# Editing a nanobody against a hemerythrin domain-containing protein

The target is a hemerythrin domain-containing protein from Streptosporangiaceae bacterium NEAU-GS5.

Target sequence: MIDFTMMYAVHAAFRRDLRLLAHHLDEARWDMFTRQLLVHHQAEDASLWPVVRERLGGDARGLAILADMEAEHALIDPLLEARDVVKLAEALNAHLDHEEREALPLIDSVLTEQEWARFAAGTRERQGGVNEDVKAFLAWLLEDAPGDLRERVFAFLPPQARQILAS

Starting nanobody, numbered sequentially rather than by an antibody scheme: QVQLVESGGRLVQTGGSLRLSCAASGDTSRILASGWFRQAPGKEREFVAAINSSGSITYYADSVAGRFTISRDNAKNTVALQMNSLKPEDTAIYYCAAIGGYSGGYREMYWGQGTQVTVSS

Here is the predicted structure of the unmutated complex.
């Protein structure tokens, strides 16, 4: 069973930011949100979906789900450029719901934990490799997070990342 | 490469209807989503509607929701925009766009030449 704690944490942070940005378009929040969203989608399109697709073989239903994921990412980018927060929230929330409902179970059905860990490591590298980048990401991820989510994320982190967050 | 050709733009009266079409050619397998954008005189280009490659998901700008319908015909590699209840505010050059995957950290975008829609009062 793959542990999707970090995926759900990132999705919760996106949903949080969409609510806050719809209320007030803060430029610093917009910049961080956009950076994290692009890293997330680029990592999936470049490093996750190809591996999942390879494992699916000719499973037409599974392949259609992956095609939807990439197409949904493509539909979101024009909304980011337009800064249409209301329409972006509609599209991105629907995409996150769809991914959680159908893509995550598909991933769990065909990927090994080692393949998932490799994808997760690649995503962390896209965040940047210095302590300041890791600290900024974790601060963003955990802003206003419920206590149980904070504890699950903290428990999931390797010791070096836990030390960065505590400093 | 992907090439897009729009057609169907013309002069219509307020309250009228118009159908725009966009034909895609070239390496159309690279297209993940398609859309329509428009640019009115003195304004920046704005999003109008988008549709994914399967046709199952559509998005519309609030200004056109309920009046415009985007659709696609994958056998003909075409995307259409049915525009109903047209208003003078809809006057613009309408551009077809094809949206591809990421390449070198950038979203691949392909644009048509545009087709003029003019709605007279």
């Amino acid at each position: 069973m793959i542990d999707f704690t970090m995926m759900y944490a990132v999705h919760a942070a996106f949903r949080r930011d969409l609510r806050l940005l719809a209320h007030h378009l803060d430029e610093a929040r917009w910049d961080m949100f956009t950076r994290q969203l692009l890293v997330h989608h680029q990592a999936e399109d470049a490093s996750l979906w190809p591996v999942v697709r390879e494992r699916l073989g000719g499973d037409a239903r599974g392949l259609a789900i992956l095609a939807d994921m990439e197409a949904e990412h493509a539909l979101i980018d024009p909304l980011l450029e337009a800064r249409d927060v209301v329409k972006l929230a509609e599209a991105l929330n629907a995409h996150l719901d769809h991914e959680e409902r159908e893509a995550l179970p598909l991933i769990d059905s065909v990927l090994t934990e080692q393949e998932w860990a490799r994808f997760a490591a690649g995503t962390r590298e896209r965040q940047g490799g210095v302590n300041e980048d890791v600290k900024a990401f974790l601060a963003w991820l955990l802003e206003d997070a419920p206590g149980d989510l904070r504890e699950r994320v903290f428990a999931f982190l390797p010791p070096q990342a836990r030390q960065i967050l505590a400093s | 490469q992907v090439q897009l050709v729009e057609s169907g733009g013309r002069l219509v009266q307020t309250g009228g209807s118009l159908r725009l079409s966009c034909a895609a050619s070239g390496d159309t397998s690279r297209i993940l989503a398609s859309g329509w954008f428009r640019q009115a005189p003195g304004k920046e280009r704005e999003f109008v509607a988008a549709i994914n490659s399967s046709g199952s998901i559509t998005y519309y700008a609030d200004s056109v929701a309920g009046r415009f319908t985007i659709s696609r015909d994958n056998a003909k590699n075409t995307v259409a925009l049915q525009m109903n209840s047209l208003k003078p505010e809809d006057t613009a050059i309408y551009y077809c766009a094809a949206i591809g995957g990421y390449s070198g950290g950038y979203r691949e975008m392909y644009w048509g030449q545009g087709t003029q829609v003019t709605v007279s009062s």

Every structure and binding outcome here is computed, not measured.

## Ile99→Leu

Q: Does Ile99→Leu, in the binder's CDR3, make predicted binding tighter, looser or the same?

A: Looser. Both side chains rest against Ala74 and Pro78 of a target helix, so the contacts do not explain the loss. Isoleucine branches closer to the backbone and may simply fit better. The starting nanobody remains the working design.

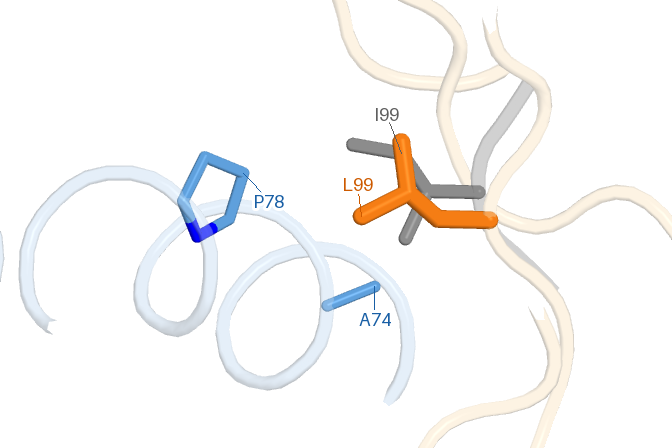
Ile99→Leu beside target Ala74 and Pro78, with the old side chain gray, the new one orange and the target's residues blue. Throughout, dashed lines are the polar contacts of just the one model drawn; a bond that most other predictions lack is treated as absent in the text.

## Ile51→Pro and Arg107→His

Q: Do Ile51→Pro in CDR2 and Arg107→His in CDR3 push the modelled affinity up or down?

A: Down. The binder's Arg107 forms a salt bridge with target Asp77, hydrogen-bonds to the backbone of His73 and lies against Ala74. The variant sits differently, with His107 hydrogen-bonding to target Glu72 and touching Ala94. Position 51 only grazes the target, at Leu75 before and Pro78 after. A shorter, mostly neutral histidine may be a poor partner for Asp77, but proline could also distort CDR2. Neither edit is kept.

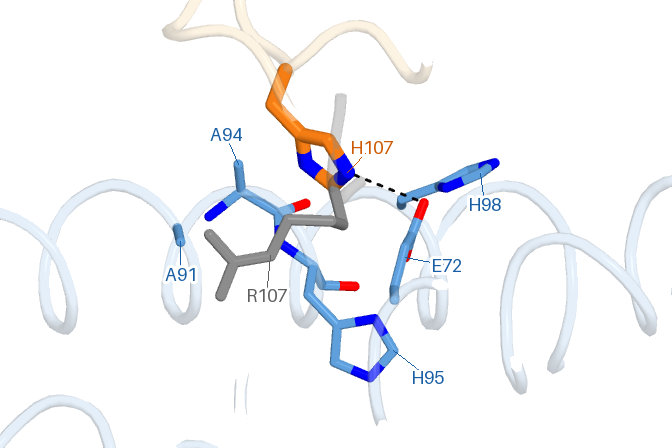
Arg107→His near target Glu72 and Ala94, with the old binder laid onto the new pose.

## Leu32→Ala

Q: What is the predicted effect of Leu32→Ala, in CDR1, on binding?

A: Negative, and strongly so. The binder's Leu32 nestles against target Glu70 and Ala74, whereas the alanine variant cannot be placed reliably on the target. A lone methyl group probably covers too little of this helix surface. Leucine stays.

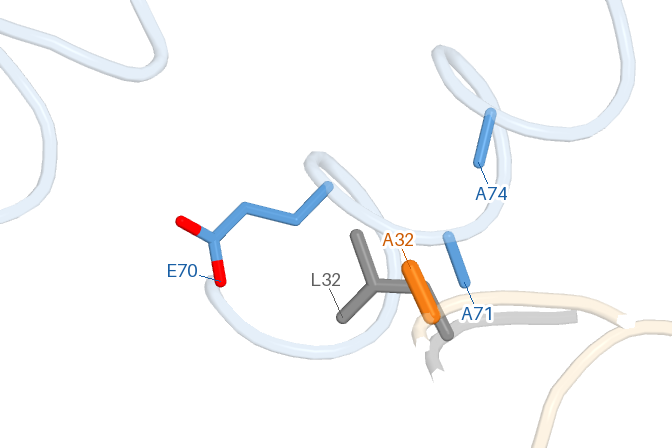
Leu32→Ala beside target Glu70, Ala71 and Ala74.

## Leu32→Ala and Ile57→His

Q: What is your verdict on Leu32→Ala with Ile57→His in CDR2: tighter, looser or the same?

A: Far looser, by prediction, and again no dependable binding arrangement emerges. In the working design, Ile57 lies against target Glu72 and Leu75. The alanine edit causes a large loss by itself, so we learn only that histidine does not rescue it. Both edits are dropped.

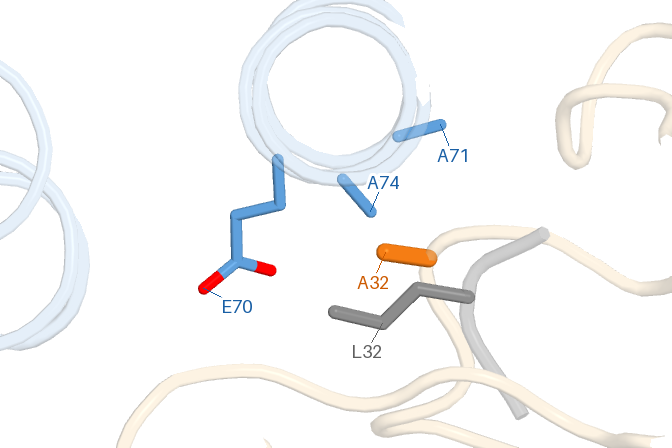
Leu32→Ala in the paired variant, with target Glu70, Ala71 and Ala74.

## Tyr59→Gly

Q: Would you expect Tyr59→Gly, in CDR2, to raise or lower affinity?

A: It lowers the computed affinity sharply. The binder's Tyr59 covers target Leu75 and Ala91, while glycine makes no lasting contact. The ring presumably matters because it buries these nonpolar side chains, and glycine may also loosen the binder's backbone. Tyrosine is retained.

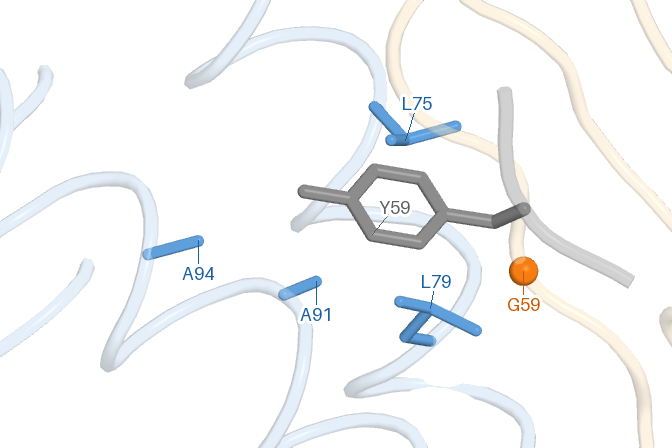
Tyr59→Gly near target Leu75, Leu79, Ala91 and Ala94.

## Ser53→Val and Gly101→Lys

Q: How would you sum up the effect of Ser53→Val in CDR2 with Gly101→Lys in CDR3?

A: Positive, in the prediction. The binder's Ser53 skims target Ala71, and valine has no consistent contact. Gly101 has none either, but lysine just reaches target Glu70. A positive charge may suit this acidic surface, although so faint a contact explains little and neither edit is tested alone. Both enter the working design.

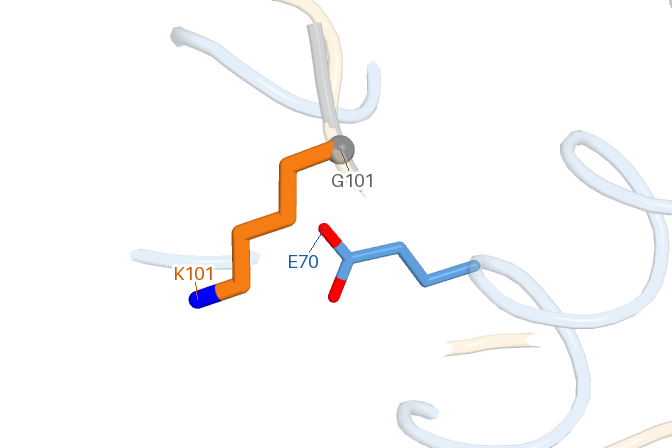
Gly101→Lys near target Glu70.

## Leu32→Asn

Q: Is the modelled binding tighter, looser or unchanged with Leu32→Asn in CDR1?

A: Much looser. Leucine's packing against target Glu70 and Ala74 gives way to an uncertain placement of the whole binder. Asparagine is roughly leucine's shape but polar. Taken with the alanine result, this suggests that the site needs both bulk and nonpolar character. The edit is discarded.

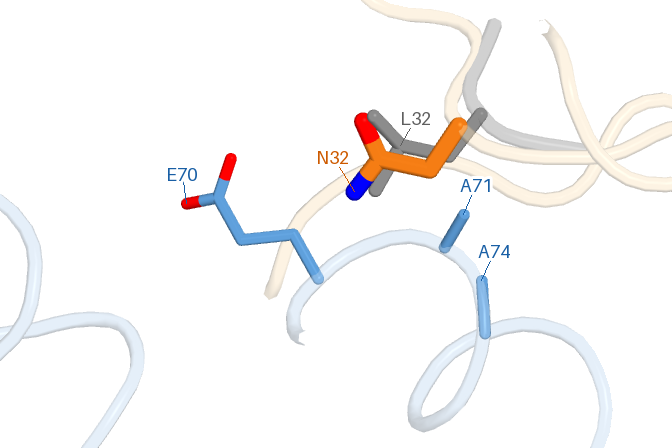
Leu32→Asn beside target Glu70, Ala71 and Ala74.

## Tyr102→Ser and Arg107→Asn

Q: Which way do Tyr102→Ser and Arg107→Asn, both in CDR3, move the predicted affinity?

A: Down. The binder's Tyr102 lies against target His41, Gln42 and Asp45 and hydrogen-bonds to Asp77; serine holds none of these. Asn107 only brushes its target neighbours, giving up the Asp77 salt bridge and the bond to the His73 backbone. Binder Gly105 also loses its backbone hydrogen bond to target Gln42.

New packing by the binder's Ala33, Phe37 and Tyr106 apparently fails to compensate. The blame cannot be divided between the edits, and neither is kept.

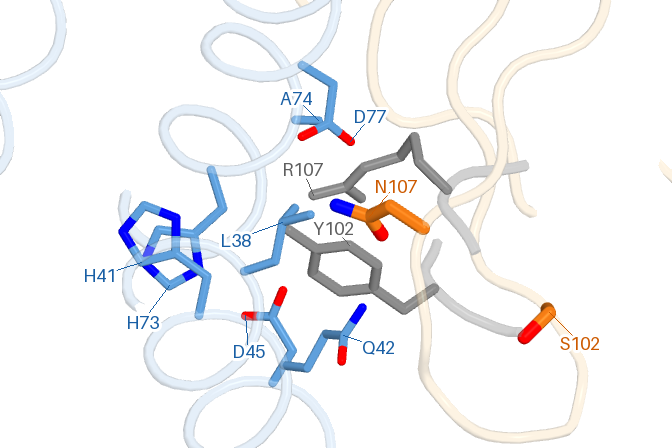
Tyr102→Ser and Arg107→Asn among target His41, Gln42, Asp45, His73 and Asp77.

## Tyr59→Phe and Arg107→His

Q: What do Tyr59→Phe in CDR2 and Arg107→His in CDR3 do to computed binding?

A: Negative, by a wide margin, with no trustworthy placement on the target. In the working design, Tyr59 spans target Leu75, Glu90 and Ala91, and Arg107 pairs with Asp77. Phenylalanine keeps the ring without its hydroxyl, while histidine gives up a dependable charge. Either could matter, so this does not establish that the hydroxyl is needed. Both edits are set aside.

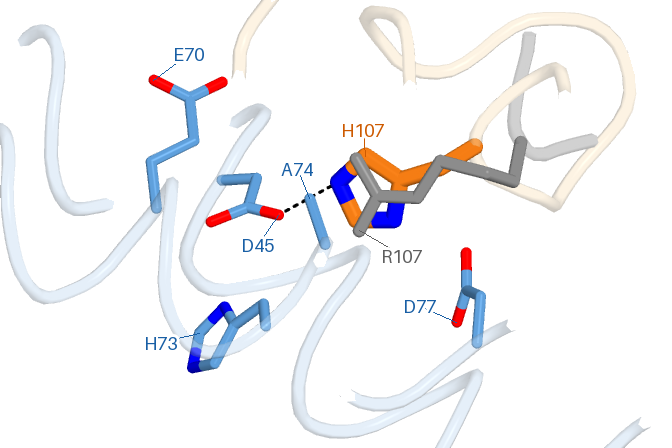
Arg107→His near target Asp45, His73, Ala74 and Asp77.

## Gly105→His

Q: What is your call on Gly105→His in CDR3: tighter, looser or the same?

A: About the same, as modelled. Both residues hydrogen-bond to target Gln42 through their backbone. Such a bond needs no particular side chain, which probably explains the tolerance. The working design keeps glycine.

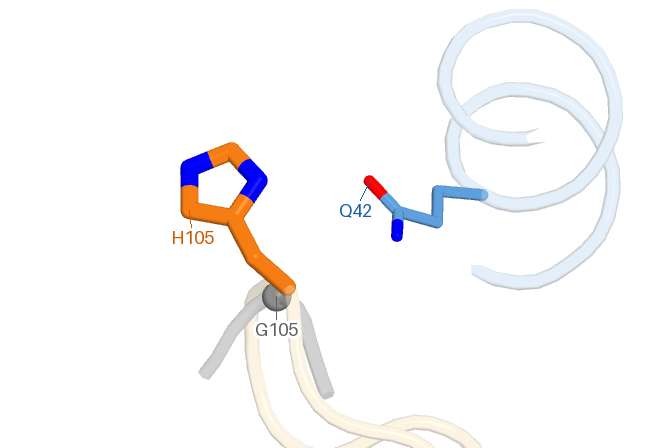
Gly105→His beside target Gln42.

## Leu32→Ile and Ile57→Val

Q: In your opinion, do Leu32→Ile in CDR1 and Ile57→Val in CDR2 send affinity up or down?

A: Far down, by prediction, leaving no reliable picture of the complex. Both edits preserve nonpolar character. Isoleucine, however, moves the branch that leucine presents to target Glu70 and Ala74, and valine shortens the side chain facing Glu72 and Leu75. Exact shape may matter at either position. Neither edit carries forward.

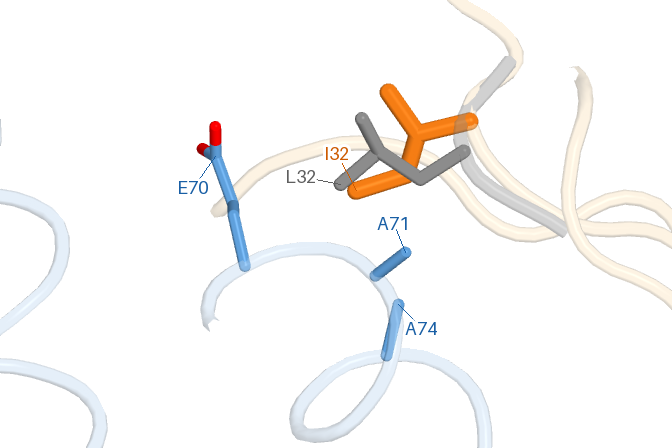
Leu32→Ile beside target Glu70, Ala71 and Ala74.

## Leu32→Lys and Tyr102→Phe

Q: What is the predicted effect, in brief, of Leu32→Lys in CDR1 with Tyr102→Phe in CDR3?

A: Strongly negative, and the binder finds no convincing position. Lysine might pair with target Glu70, but it lacks leucine's branched nonpolar tip for Ala74. Phenylalanine cannot make tyrosine's hydrogen bond to target Asp77. The earlier single edits make position 32 the likelier cause, though this pair cannot confirm it. Both are left out.

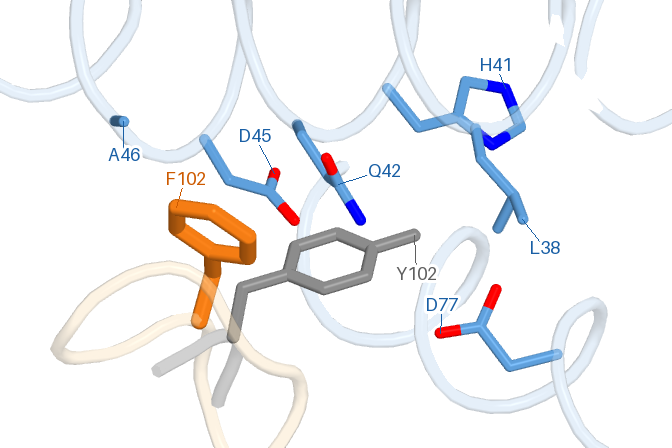
Tyr102→Phe near target His41, Gln42, Asp45 and Asp77.

## Gly100→Lys

Q: Does Gly100→Lys, in CDR3, leave computed binding tighter, looser or the same?

A: Tighter. Glycine grazes target Ala74, and lysine has no persistent target contact, so the gain seems indirect. Binder Ala33 now meets target Ala74, while framework residues Phe37 and Phe47 meet Glu81 and Pro78, respectively. Meanwhile, binder Tyr102 stops packing against target His41, Gln42 and Asp45.

Replacing a flexible glycine may reshape CDR3, and the added charge may complement the acidic target. Lys100 joins the working design.

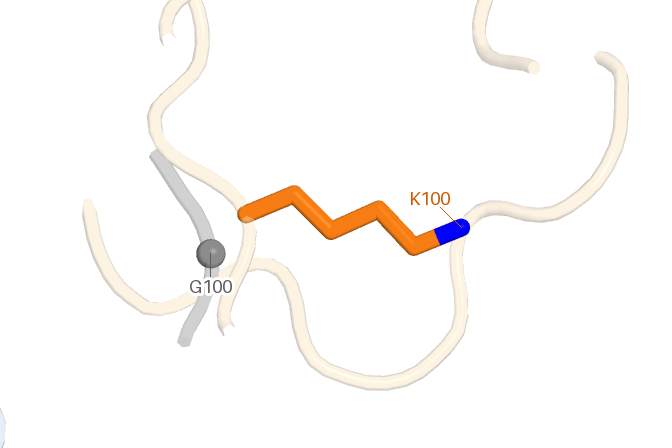
Gly100→Lys, with no target residue close enough to be drawn.

## Tyr59→Arg and Arg107→Gly

Q: Up or down: where do Tyr59→Arg in CDR2 and Arg107→Gly in CDR3 take the modelled affinity?

A: Steeply down. In the working design, Tyr59 lies against target Leu75, Lys87, Glu90 and Ala91, and Arg107 forms salt bridges with both Asp45 and Asp77. The variant binds in another orientation, where Arg59 pairs with target Glu81 and Gly107 scarcely reaches Ala94 and His98. One new salt bridge seems a poor exchange for both sets of contacts. Neither edit is kept.

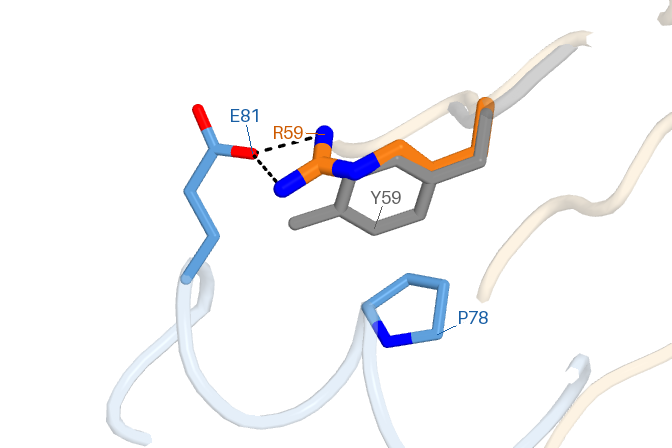
Tyr59→Arg near target Pro78 and Glu81, with the old binder laid onto the new pose.

## Ile99→Val and Arg107→Pro

Q: What verdict describes the expected effect on binding of Ile99→Val with Arg107→Pro, both in CDR3?

A: Negative, and heavily so. Valine keeps isoleucine's contacts with target Asp77 and Pro78 but loses Ala74. Proline touches Asp77 but cannot form arginine's salt bridges. The binder's Lys101 abandons the salt bridge it now makes with target Glu70 and pairs with Asp45 and Asp77 instead, while binder Phe47 loses target Pro78. Lysine seems to fill arginine's vacancy without making up for the combined losses. Both edits are dropped.

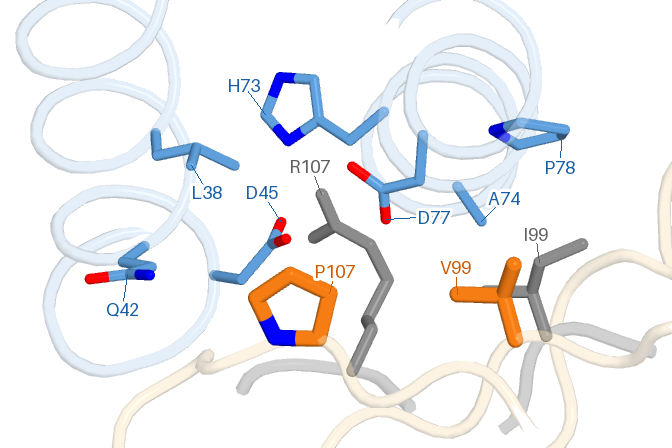
Ile99→Val and Arg107→Pro near target Asp45, Ala74, Asp77 and Pro78.

## The resulting design

The best design overall carries Ser53→Val, Gly100→Lys and Gly101→Lys. It is predicted to bind far better than the starting nanobody, and its interface is modelled with confidence.

Final sequence: QVQLVESGGRLVQTGGSLRLSCAASGDTSRILASGWFRQAPGKEREFVAAINVSGSITYYADSVAGRFTISRDNAKNTVALQMNSLKPEDTAIYYCAAIKKYSGGYREMYWGQGTQVTVSS

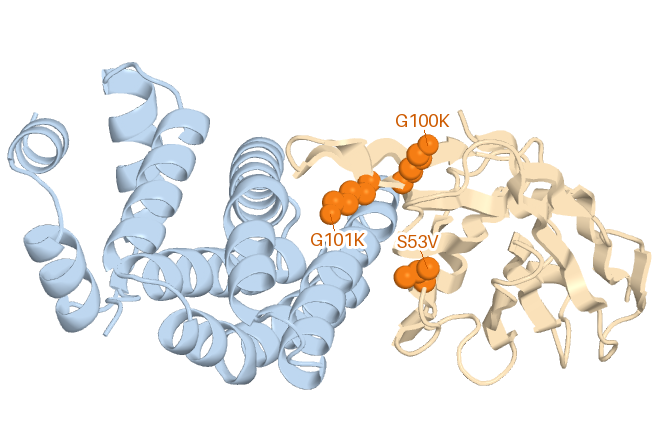
The final complex, with the target pale blue, the binder pale orange and the side chains that differ from the start as orange spheres.

## What this target wants

The predictions favor nonpolar packing along the target's helical surface from Glu70 to Ala82. Single edits support leucine at binder position 32, against target Glu70 and Ala74; isoleucine at 99, against Ala74 and Pro78; and tyrosine at 59, across Leu75 and Ala91. The binder's Ala33, Ile57, Phe37 and Phe47 extend this packing, though none is tested alone.

They also favor positive charge in CDR3. Binder Arg107 pairs with target Asp45 and Asp77, and every variant replacing it fares worse, although each carries a second edit. Binder Lys101 pairs with target Glu70, and Lys100 appears to help indirectly. In the framework, binder Asp62 supplies the opposite charge for target Lys87.

The models argue against shrinking Leu32 or making it polar, removing the ring at 59, or giving up Arg107, and even Ile99→Leu carries a cost. Position 105 tolerates histidine, but the predicted gains come from variants that keep the main contacts and put lysine in place of glycine at 100 and 101.